Point mutations in a nanobody directed at a gammaproteobacterial HPt domain-containing protein

Target, an HPt domain-containing protein from Gammaproteobacteria (possibly a single domain of it): MFNNMKQLDTELLVGYIDNLGVDVVRQMLALYIEQSQIYLDDIAETVENENQSGWQEACHKMKGAAGSVGLSVVHQQLVQVEKSTDEWPRKREYLALLKHENQLSITTFETWLDSQ

Starting nanobody (VHH): QVQLVESGGGLAKPGGSLRLSCVATGTSIKNSVLGWYRQAPGKDRELVAEIVGGRYTFYADSVKGRFTISRDDAKNAVYLQMSDLKSEDTAVYYCNIRHFDFSAPFLEITDYWGQGTRVTVSS

The two are predicted to dock like this:
């Protein structure tokens, strides 16, 4: 049966742990948590200003970061919406879903790191 | 070109205080682990204190309760407030910035080091 996409790219993250150590990966996550709030605030500003090029730039930045830290579902959501030309109320819905998934994925990452 | 410039070292008496400063140019201290290391003569360099992002701090057991790391993003600077200094604190102190580049396709980490500032604690 088709499963939900995994929130974490654990192959990537195990690779980071093997090469850098679990403490460095914890530092990475702590920094991503802070930076991700900045990304989300920037995206929210583009929704308030109805700034299409700003939306694409801000989503692109967060997409890159999510991919580099192994947040696969967050990354995929950003792939889906970055270049959307949907109406701004729809983009506000995309942002709400993104905020929710980012928080869930961070929680999963924290729990996963504690088991390693 | 990245430069880290430490200052604030010097001679102190036991029980005294010093404040070390490290100002970075050419890189941001955001998205970074900021650290102070020290190396006493004949010893390996050791971590003294670090701050991860804006809130998570770690201290070596030998300095807990006596030293405080802090940051000032507007000045692109990291500080080490040293109190209740002991002769064992005599060392060259180095600023370290471990920068995490989230914009790269894969995680890239770069360590930057300062030249060091000497702290001498003697009677």
């Amino acid at each position: 049966m088709f499963n939900n996409m995994k929130q974490l790219d654990t192959e990537l993250l195990v690779g980071y742990i093997d090469n850098l150590g679990v403490d460095v990966v914890r530092q990475m996550l702590a920094l991503y948590i802070e930076q991700s709030q900045i990304y989300l605030d920037d995206i929210a500003e583009t929704v308030e200003n109805e700034n299409q090029s700003g939306w694409q730039e801000a989503c692109h930045k967060m997409k890159g970061a999510a991919g580099s830290v192994g947040l696969s579902v967050v990354h995929q959501q950003l792939v889906q919406v970055e270049k959307s030309t949907d109406e701004w109320p729809r983009k506000r819905e995309y942002l709400a879903l993104l905020k929710h998934e980012n928080q869930l994925s961070i929680t999963t990452f924290e729990t996963w790191l504690d088991s390693q | 070109q990245v430069q880290l410039v430490e200052s604030g070292g010097g001679l102190a008496k036991p029980g005294g205080s010093l404040r070390l400063s490290c100002v970075a140019t050419g890189t941001s201290i955001k998205n970074s682990v900021l650290g102070w290391y020290r190396q006493a003569p004949g010893k390996d360099r050791e971590l003294v204190a670090e701050i991860v992002g804006g809130r998570y701090t770690f201290y070596a057991d030998s300095v807990k309760g006596r030293f405080t790391i802090s940051r000032d993003d507007a000045k692109n600077a990291v500080y080490l407030q040293m109190s209740d200094l002991k002769s064992e604190d005599t060392a060259v102190y180095y600023c370290n910035i471990r920068h995490f580049d989230f914009s790269a396709p894969f995680l890239e980490i770069t360590d930057y080091w300062g030249q060091g500032t000497r702290v001498t604690v003697s009677s």

The site lay on helices of the target and combined a largely hydrophobic surface (Leu12, Tyr16, Leu20, Val24, Met28, Ala30, Leu31, Tyr32, Ala65 and Val69) with the polar residues Gln27, Glu34, Gln35 and Ser68. Numbering runs sequentially along each chain and follows no antibody scheme. All structures and binding effects were computed rather than measured, and may be mistaken.

In the starting model, Asn31 of the nanobody's CDR1 hydrogen bonded to target Gln35, and Val33 lay against target Gln27. In CDR2, Val52 met target Gln27 and Leu31, the Gly54 backbone bonded to target Glu34, and Tyr56 rested on target Ala30. In CDR3, Arg98 bonded to target Gln27, while Phe100, Phe102, Phe106, Leu107 and Ile109 covered the hydrophobic surface. Each candidate carried one nanobody mutation and was compared with the reference, the best design up to that point, initially the starting sequence.

The candidate with P105F in CDR3 scored level with the reference and was not retained. Pro105 had only grazed target Ser68, whereas phenylalanine lay against target Lys63 and Gly64 and bonded to Ser68 through its backbone. Nanobody Phe106 lost its contact with target Leu12, so gains and losses may have cancelled.

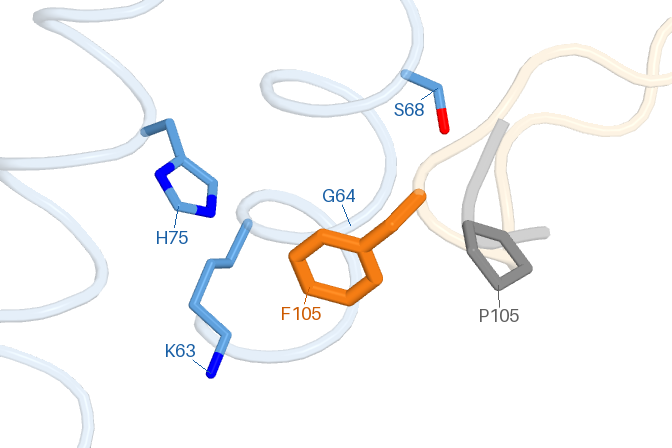
P105F beside target Lys63, Gly64 and Ser68, with the old side chain in gray, the new one in orange and target residues in blue. Throughout, dashed lines are the polar contacts of just the one model drawn; the discussion ignores those that don't recur across predictions.

G53Q in CDR2 was predicted to impair binding severely. Gly53 had scarcely reached target Leu31 and Glu34. Glutamine made contact with Glu34, but nanobody Val52 came away from target Gln27. Glycine allows close approach and unusual backbone angles, so a side chain here may have displaced the loop.

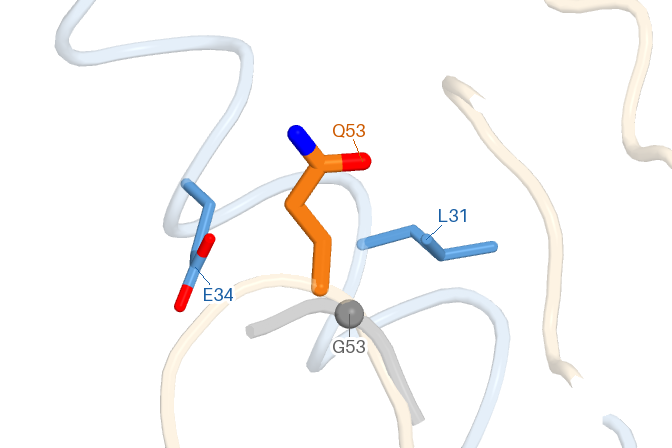
G53Q with target Leu31 and Glu34.

With F102L in CDR3, the candidate scored below the reference. Phe102 had sat among target Leu31, Tyr32, Ala65 and Val69, and leucine kept only Ala65. The nanobody backbone gained hydrogen bonds to target Ser68 at positions 102 and 104, while Phe106 left target Leu12. The smaller side chain probably underfilled a hydrophobic pocket, at a cost the new bonds did not repay.

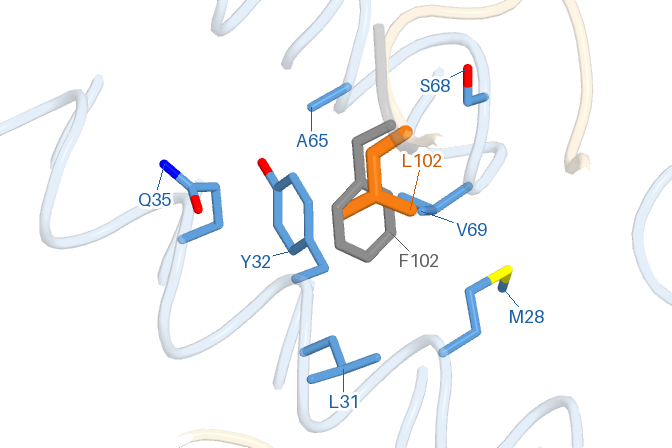
F102L among target Leu31, Tyr32, Ala65, Ser68 and Val69.

The CDR1 mutation N31W scored far below the reference. It exchanged the hydrogen bond to target Gln35 for packing against target Leu31, Tyr32, Gln35 and Ala65. Nanobody Phe102 lost three of those same partners, Leu31, Tyr32 and Ala65, and met target Met28 and Ser68 instead. The bulky indole appeared to compete for a pocket that was already occupied.

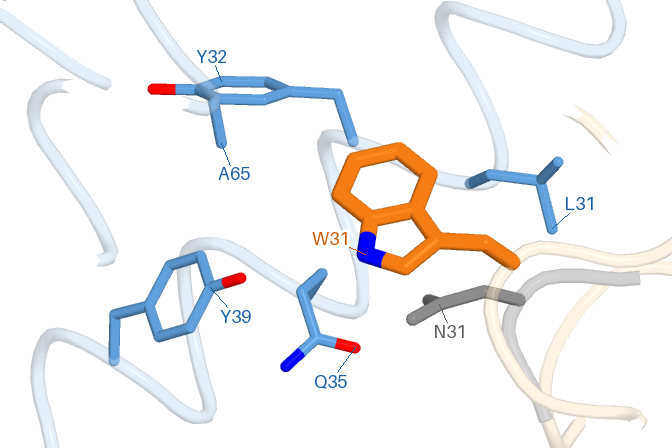
N31W with target Leu31, Tyr32, Gln35 and Ala65.

A large loss of binding was predicted for G53R. Where glycine had made little contact, arginine lay against target Glu34 and bonded to it through the backbone. Nanobody Glu50 and Val52 gained contacts with target Gln27 and Ala30, respectively, but Val52 left Gln27 and nanobody Asn31 lost its bond to target Gln35. Any attraction to the glutamate was apparently outweighed by the disturbance around it.

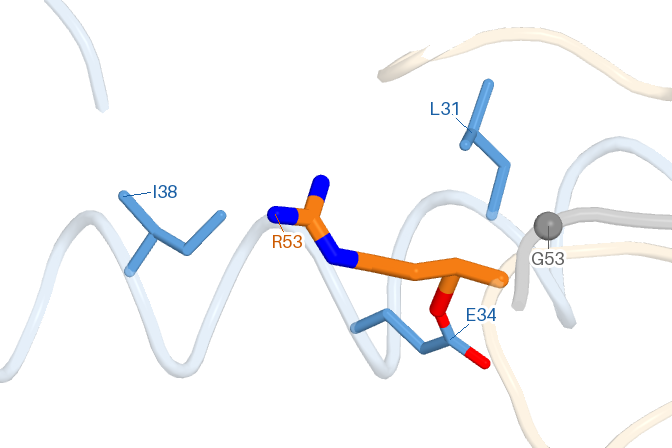
G53R near target Leu31, Glu34 and Ile38.

L107Q in CDR3 scored below the reference. Leu107 had contacted target Tyr16 and Met28 and made a backbone hydrogen bond to Tyr16. Glutamine kept both contacts and bonded to target Ser68, but the bond to Tyr16 disappeared, as did that between nanobody Asn31 and target Gln35. An amide is costly to strip of water and may have suited this mostly nonpolar patch less well.

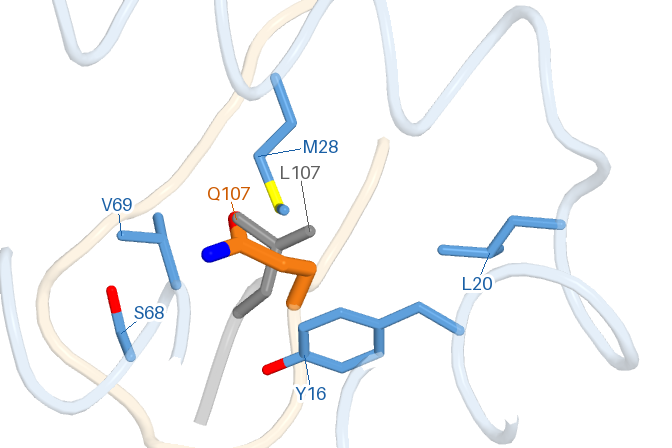
L107Q with target Tyr16, Met28 and Ser68.

Predicted binding was essentially unchanged by P105N, and the reference stood. Like proline, asparagine only brushed target Ser68. Nanobody Phe106 traded its contact with target Leu12 for a backbone bond to Ser68. Together with P105F, this suggested that the side chain at 105 mattered little.

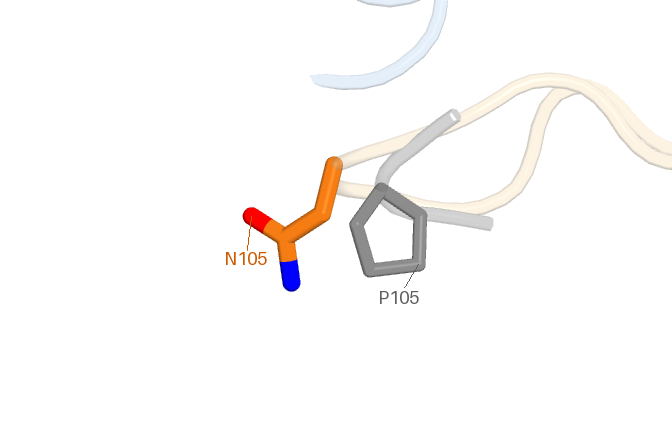
P105N, with no target residue near enough to be drawn.

The F102E candidate fell far below the reference. It could not be placed reliably on the target, so no new contacts could be assigned. Burying a carboxylate where the phenyl ring had met target Leu31, Tyr32, Ala65 and Val69 would be expected to be very unfavorable.

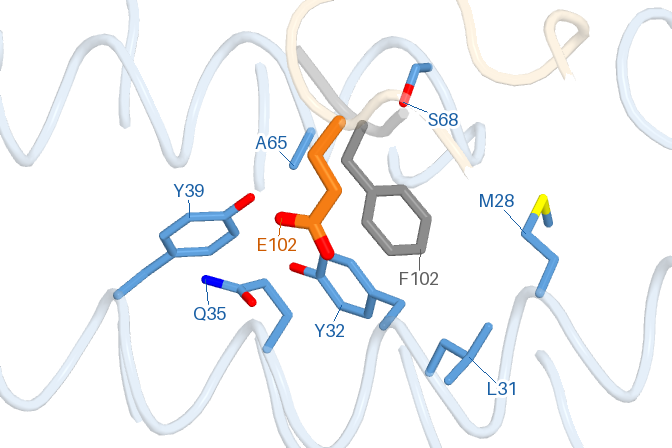
F102E laid onto the earlier design's pose, with target Leu31, Tyr32, Gln35 and Ala65.

F106Y in CDR3 made no appreciable difference to predicted binding and was not carried forward. Either ring rested on target Leu12, and the added hydroxyl found no bonding partner on the target.

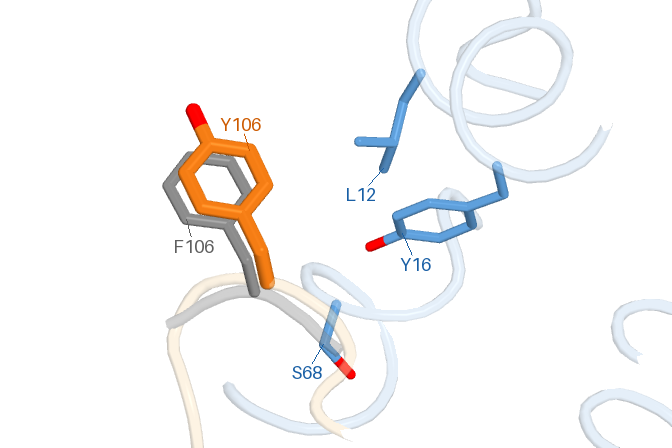
F106Y with target Leu12, Tyr16 and Ser68.

F100L, also in CDR3, was predicted to impair binding. Phe100 had spanned target Val24, Gln27, Met28 and Leu31, and leucine no longer reached Val24. Nanobody Phe106 also lost target Leu12. New contacts from nanobody Val52, Phe102 and the Ala104 backbone to target Ala30, Met28 and Ser68, respectively, did not make up the difference. The broad ring probably covered these successive helical turns better.

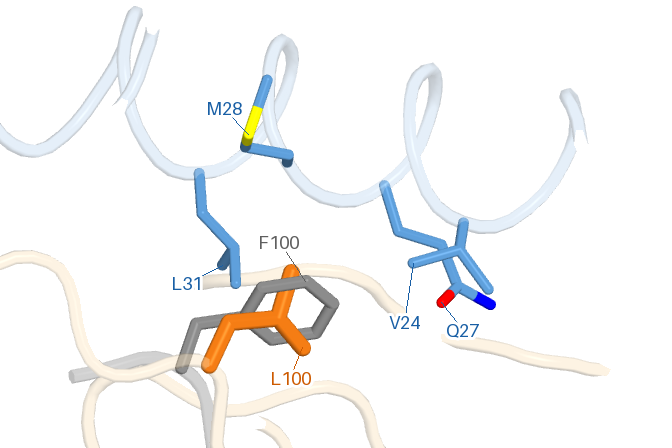
F100L against target Val24, Gln27, Met28 and Leu31.

The CDR2 mutation G54T scored above the reference. Gly54 had bonded to target Glu34 through its backbone alone. Threonine preserved that bond and added another from its side chain, with no contacts lost elsewhere. A hydroxyl is a good donor to a carboxylate, and this second bond plausibly explained the gain. The G54T candidate became the reference.

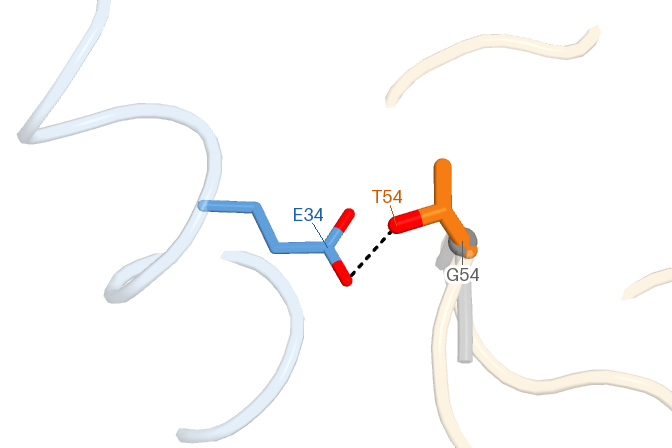
G54T with target Glu34.

G53R, now made alongside Thr54, scored far below the new reference. Glycine had still barely met target Leu31 and Glu34, and the arginine variant gave no dependable model of the complex. Contacts therefore could not explain the result, although it agreed with the earlier signs that position 53 could not accommodate a long side chain.

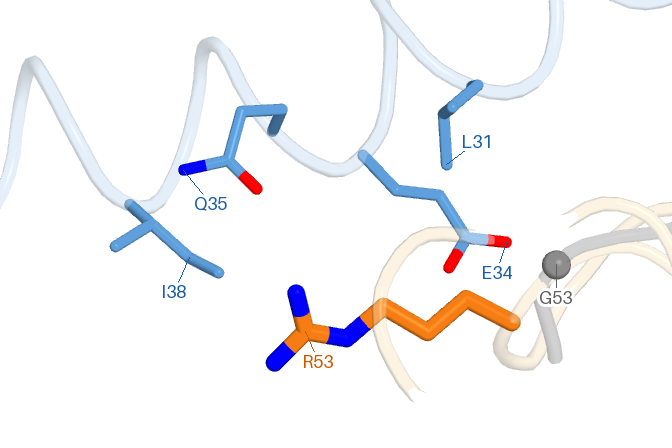
G53R in the Thr54 background, with target Leu31, Glu34, Gln35 and Ile38.

For F102Y, binding was predicted to be greatly impaired. In this reference, Phe102 had its four original partners and a backbone bond to target Ser68. Tyrosine kept that bond and the contacts with target Ala65 and Val69, but lost Leu31 and Tyr32, and nanobody Asn31 no longer bonded to target Gln35. The hydroxyl tolerated at position 106 seemed here to force the ring partly out of its pocket.

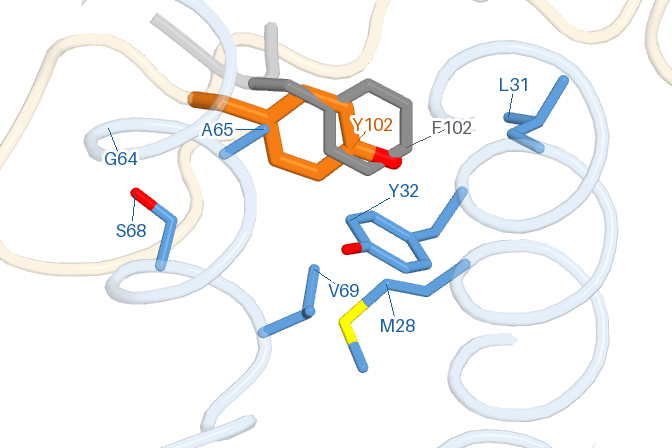
F102Y among target Leu31, Tyr32, Ala65, Ser68 and Val69.

L107V was predicted to improve binding. Valine retained leucine's backbone bond to target Tyr16 and its contacts with Tyr16 and Met28, and also met target Ser68, although nanobody Val52 lost target Leu31. A shorter, branched side chain may have seated the loop more snugly while remaining nonpolar, unlike glutamine. This candidate, carrying G54T and L107V, became the reference.

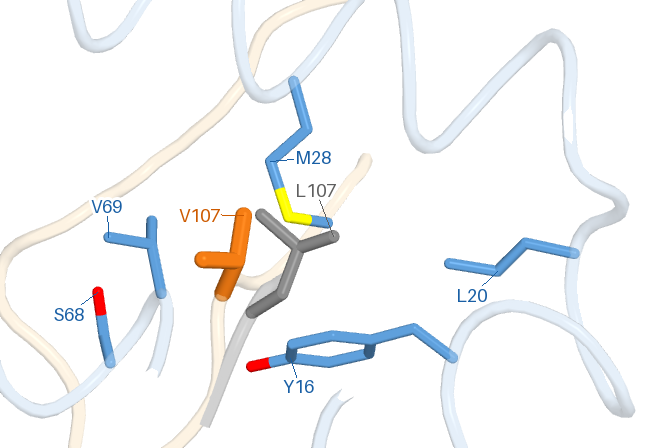
L107V with target Tyr16, Met28 and Ser68.

The F106P candidate scored on a par with the reference and did not replace it. Proline contacted target Tyr16 in place of Leu12. Nanobody Phe102 gained a contact with target Met28 and a bond between its backbone and that of target Ala65, while nanobody Pro105 reached target Gly67. These additions brought no evident advantage, but the ring at 106 appeared dispensable.

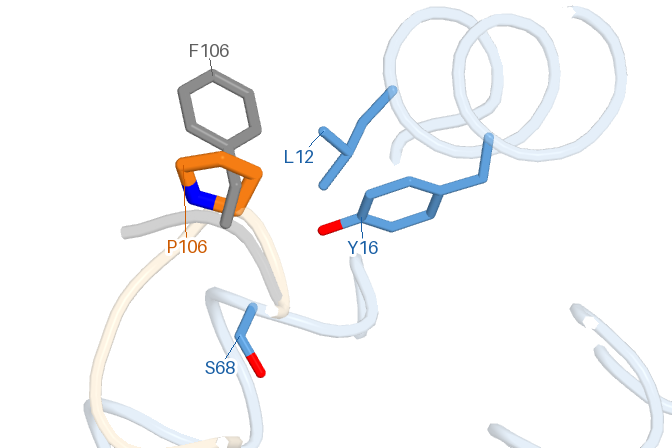
F106P with target Leu12, Tyr16 and Ser68.

R98Y in CDR3 placed the candidate far below the reference. Arginine's hydrogen bond to target Gln27 gave way to a tyrosine contact with target Val24, and nanobody Val52 regained target Leu31. Extra nonpolar contact apparently could not substitute for a long, flexible donor reaching the glutamine.

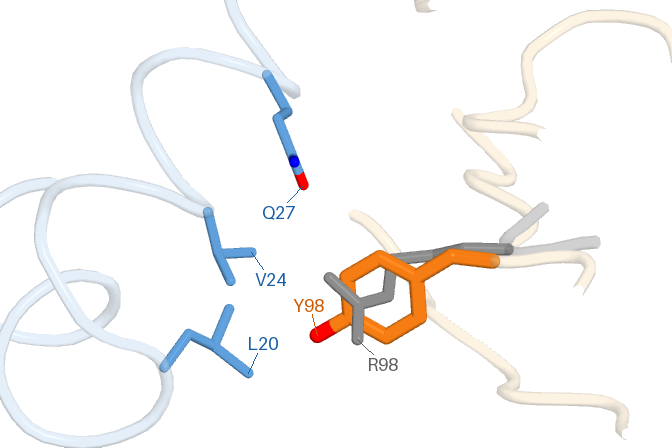
R98Y near target Leu20, Val24 and Gln27.

Predicted binding dropped sharply with V52H in CDR2. Histidine touched target Gln27 as valine had, but nanobody Asn31 and Tyr56 lost their packing against target Gln35 and Ala30, respectively. The larger, more polar ring may have held neighboring residues away from the helix.

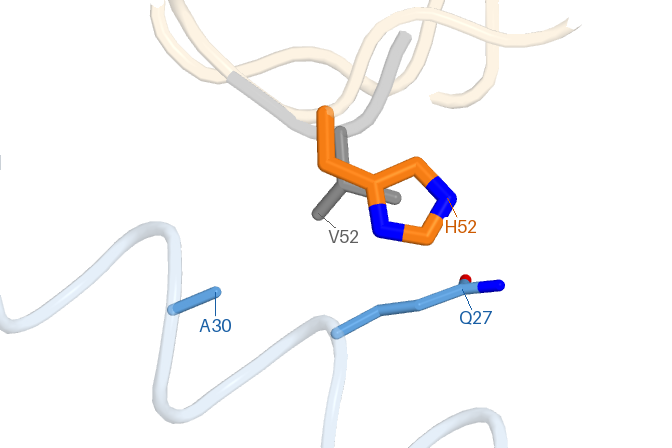
V52H with target Gln27 and Ala30.

F102T scored far below the reference. Threonine lay against target Ser68 only, without the backbone bond to it or phenylalanine's contacts with target Leu31, Tyr32, Ala65 and Val69. Nanobody Phe100 also lost target Gln27, while nanobody Val52 gained target Ala30 and Leu31. The small polar residue most likely left the pocket empty.

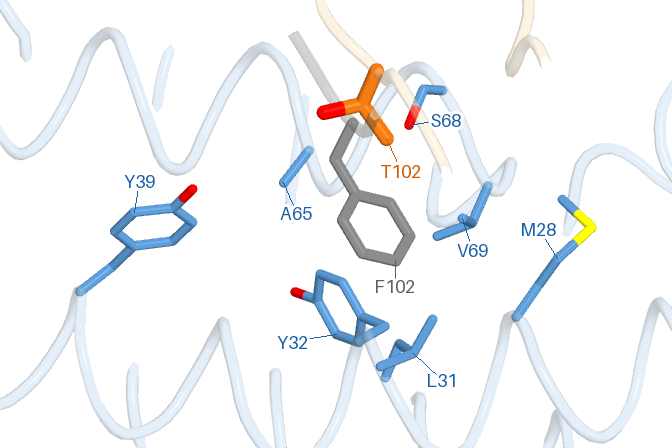
F102T among target Leu31, Tyr32, Ala65, Ser68 and Val69.

The best design overall carried G54T and L107V. It scored far above the starting nanobody, and its interface was predicted with confidence.

Final nanobody: QVQLVESGGGLAKPGGSLRLSCVATGTSIKNSVLGWYRQAPGKDRELVAEIVGTRYTFYADSVKGRFTISRDDAKNAVYLQMSDLKSEDTAVYYCNIRHFDFSAPFVEITDYWGQGTRVTVSS

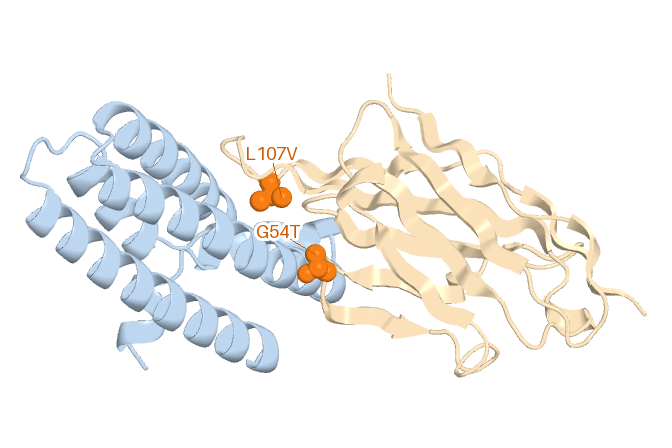
The final complex, with the target in pale blue, the nanobody in pale orange and the side chains changed by G54T and L107V as orange spheres.

The predictions favored a binder whose CDR3 covered the target's hydrophobic surface with closely fitting nonpolar side chains. Phenylalanine at 102 outscored leucine, glutamate, tyrosine and threonine in the pocket formed by target Leu31, Tyr32, Ala65 and Val69. Phenylalanine was also preferred at 100, across target Val24 to Leu31, and compact valine at 107, against target Tyr16 and Met28. Around this core, the models favored hydrogen bonds from nanobody Arg98 to target Gln27, from Thr54 to target Glu34 and from Asn31 to target Gln35. Nanobody positions 105 and 106 tolerated the substitutions tried but gained nothing from them. The predictions argued against polar or smaller residues at 102, glutamine at 107, bulky rings at 31, 52 and 98, and long side chains in place of Gly53, even where these made new contacts of their own.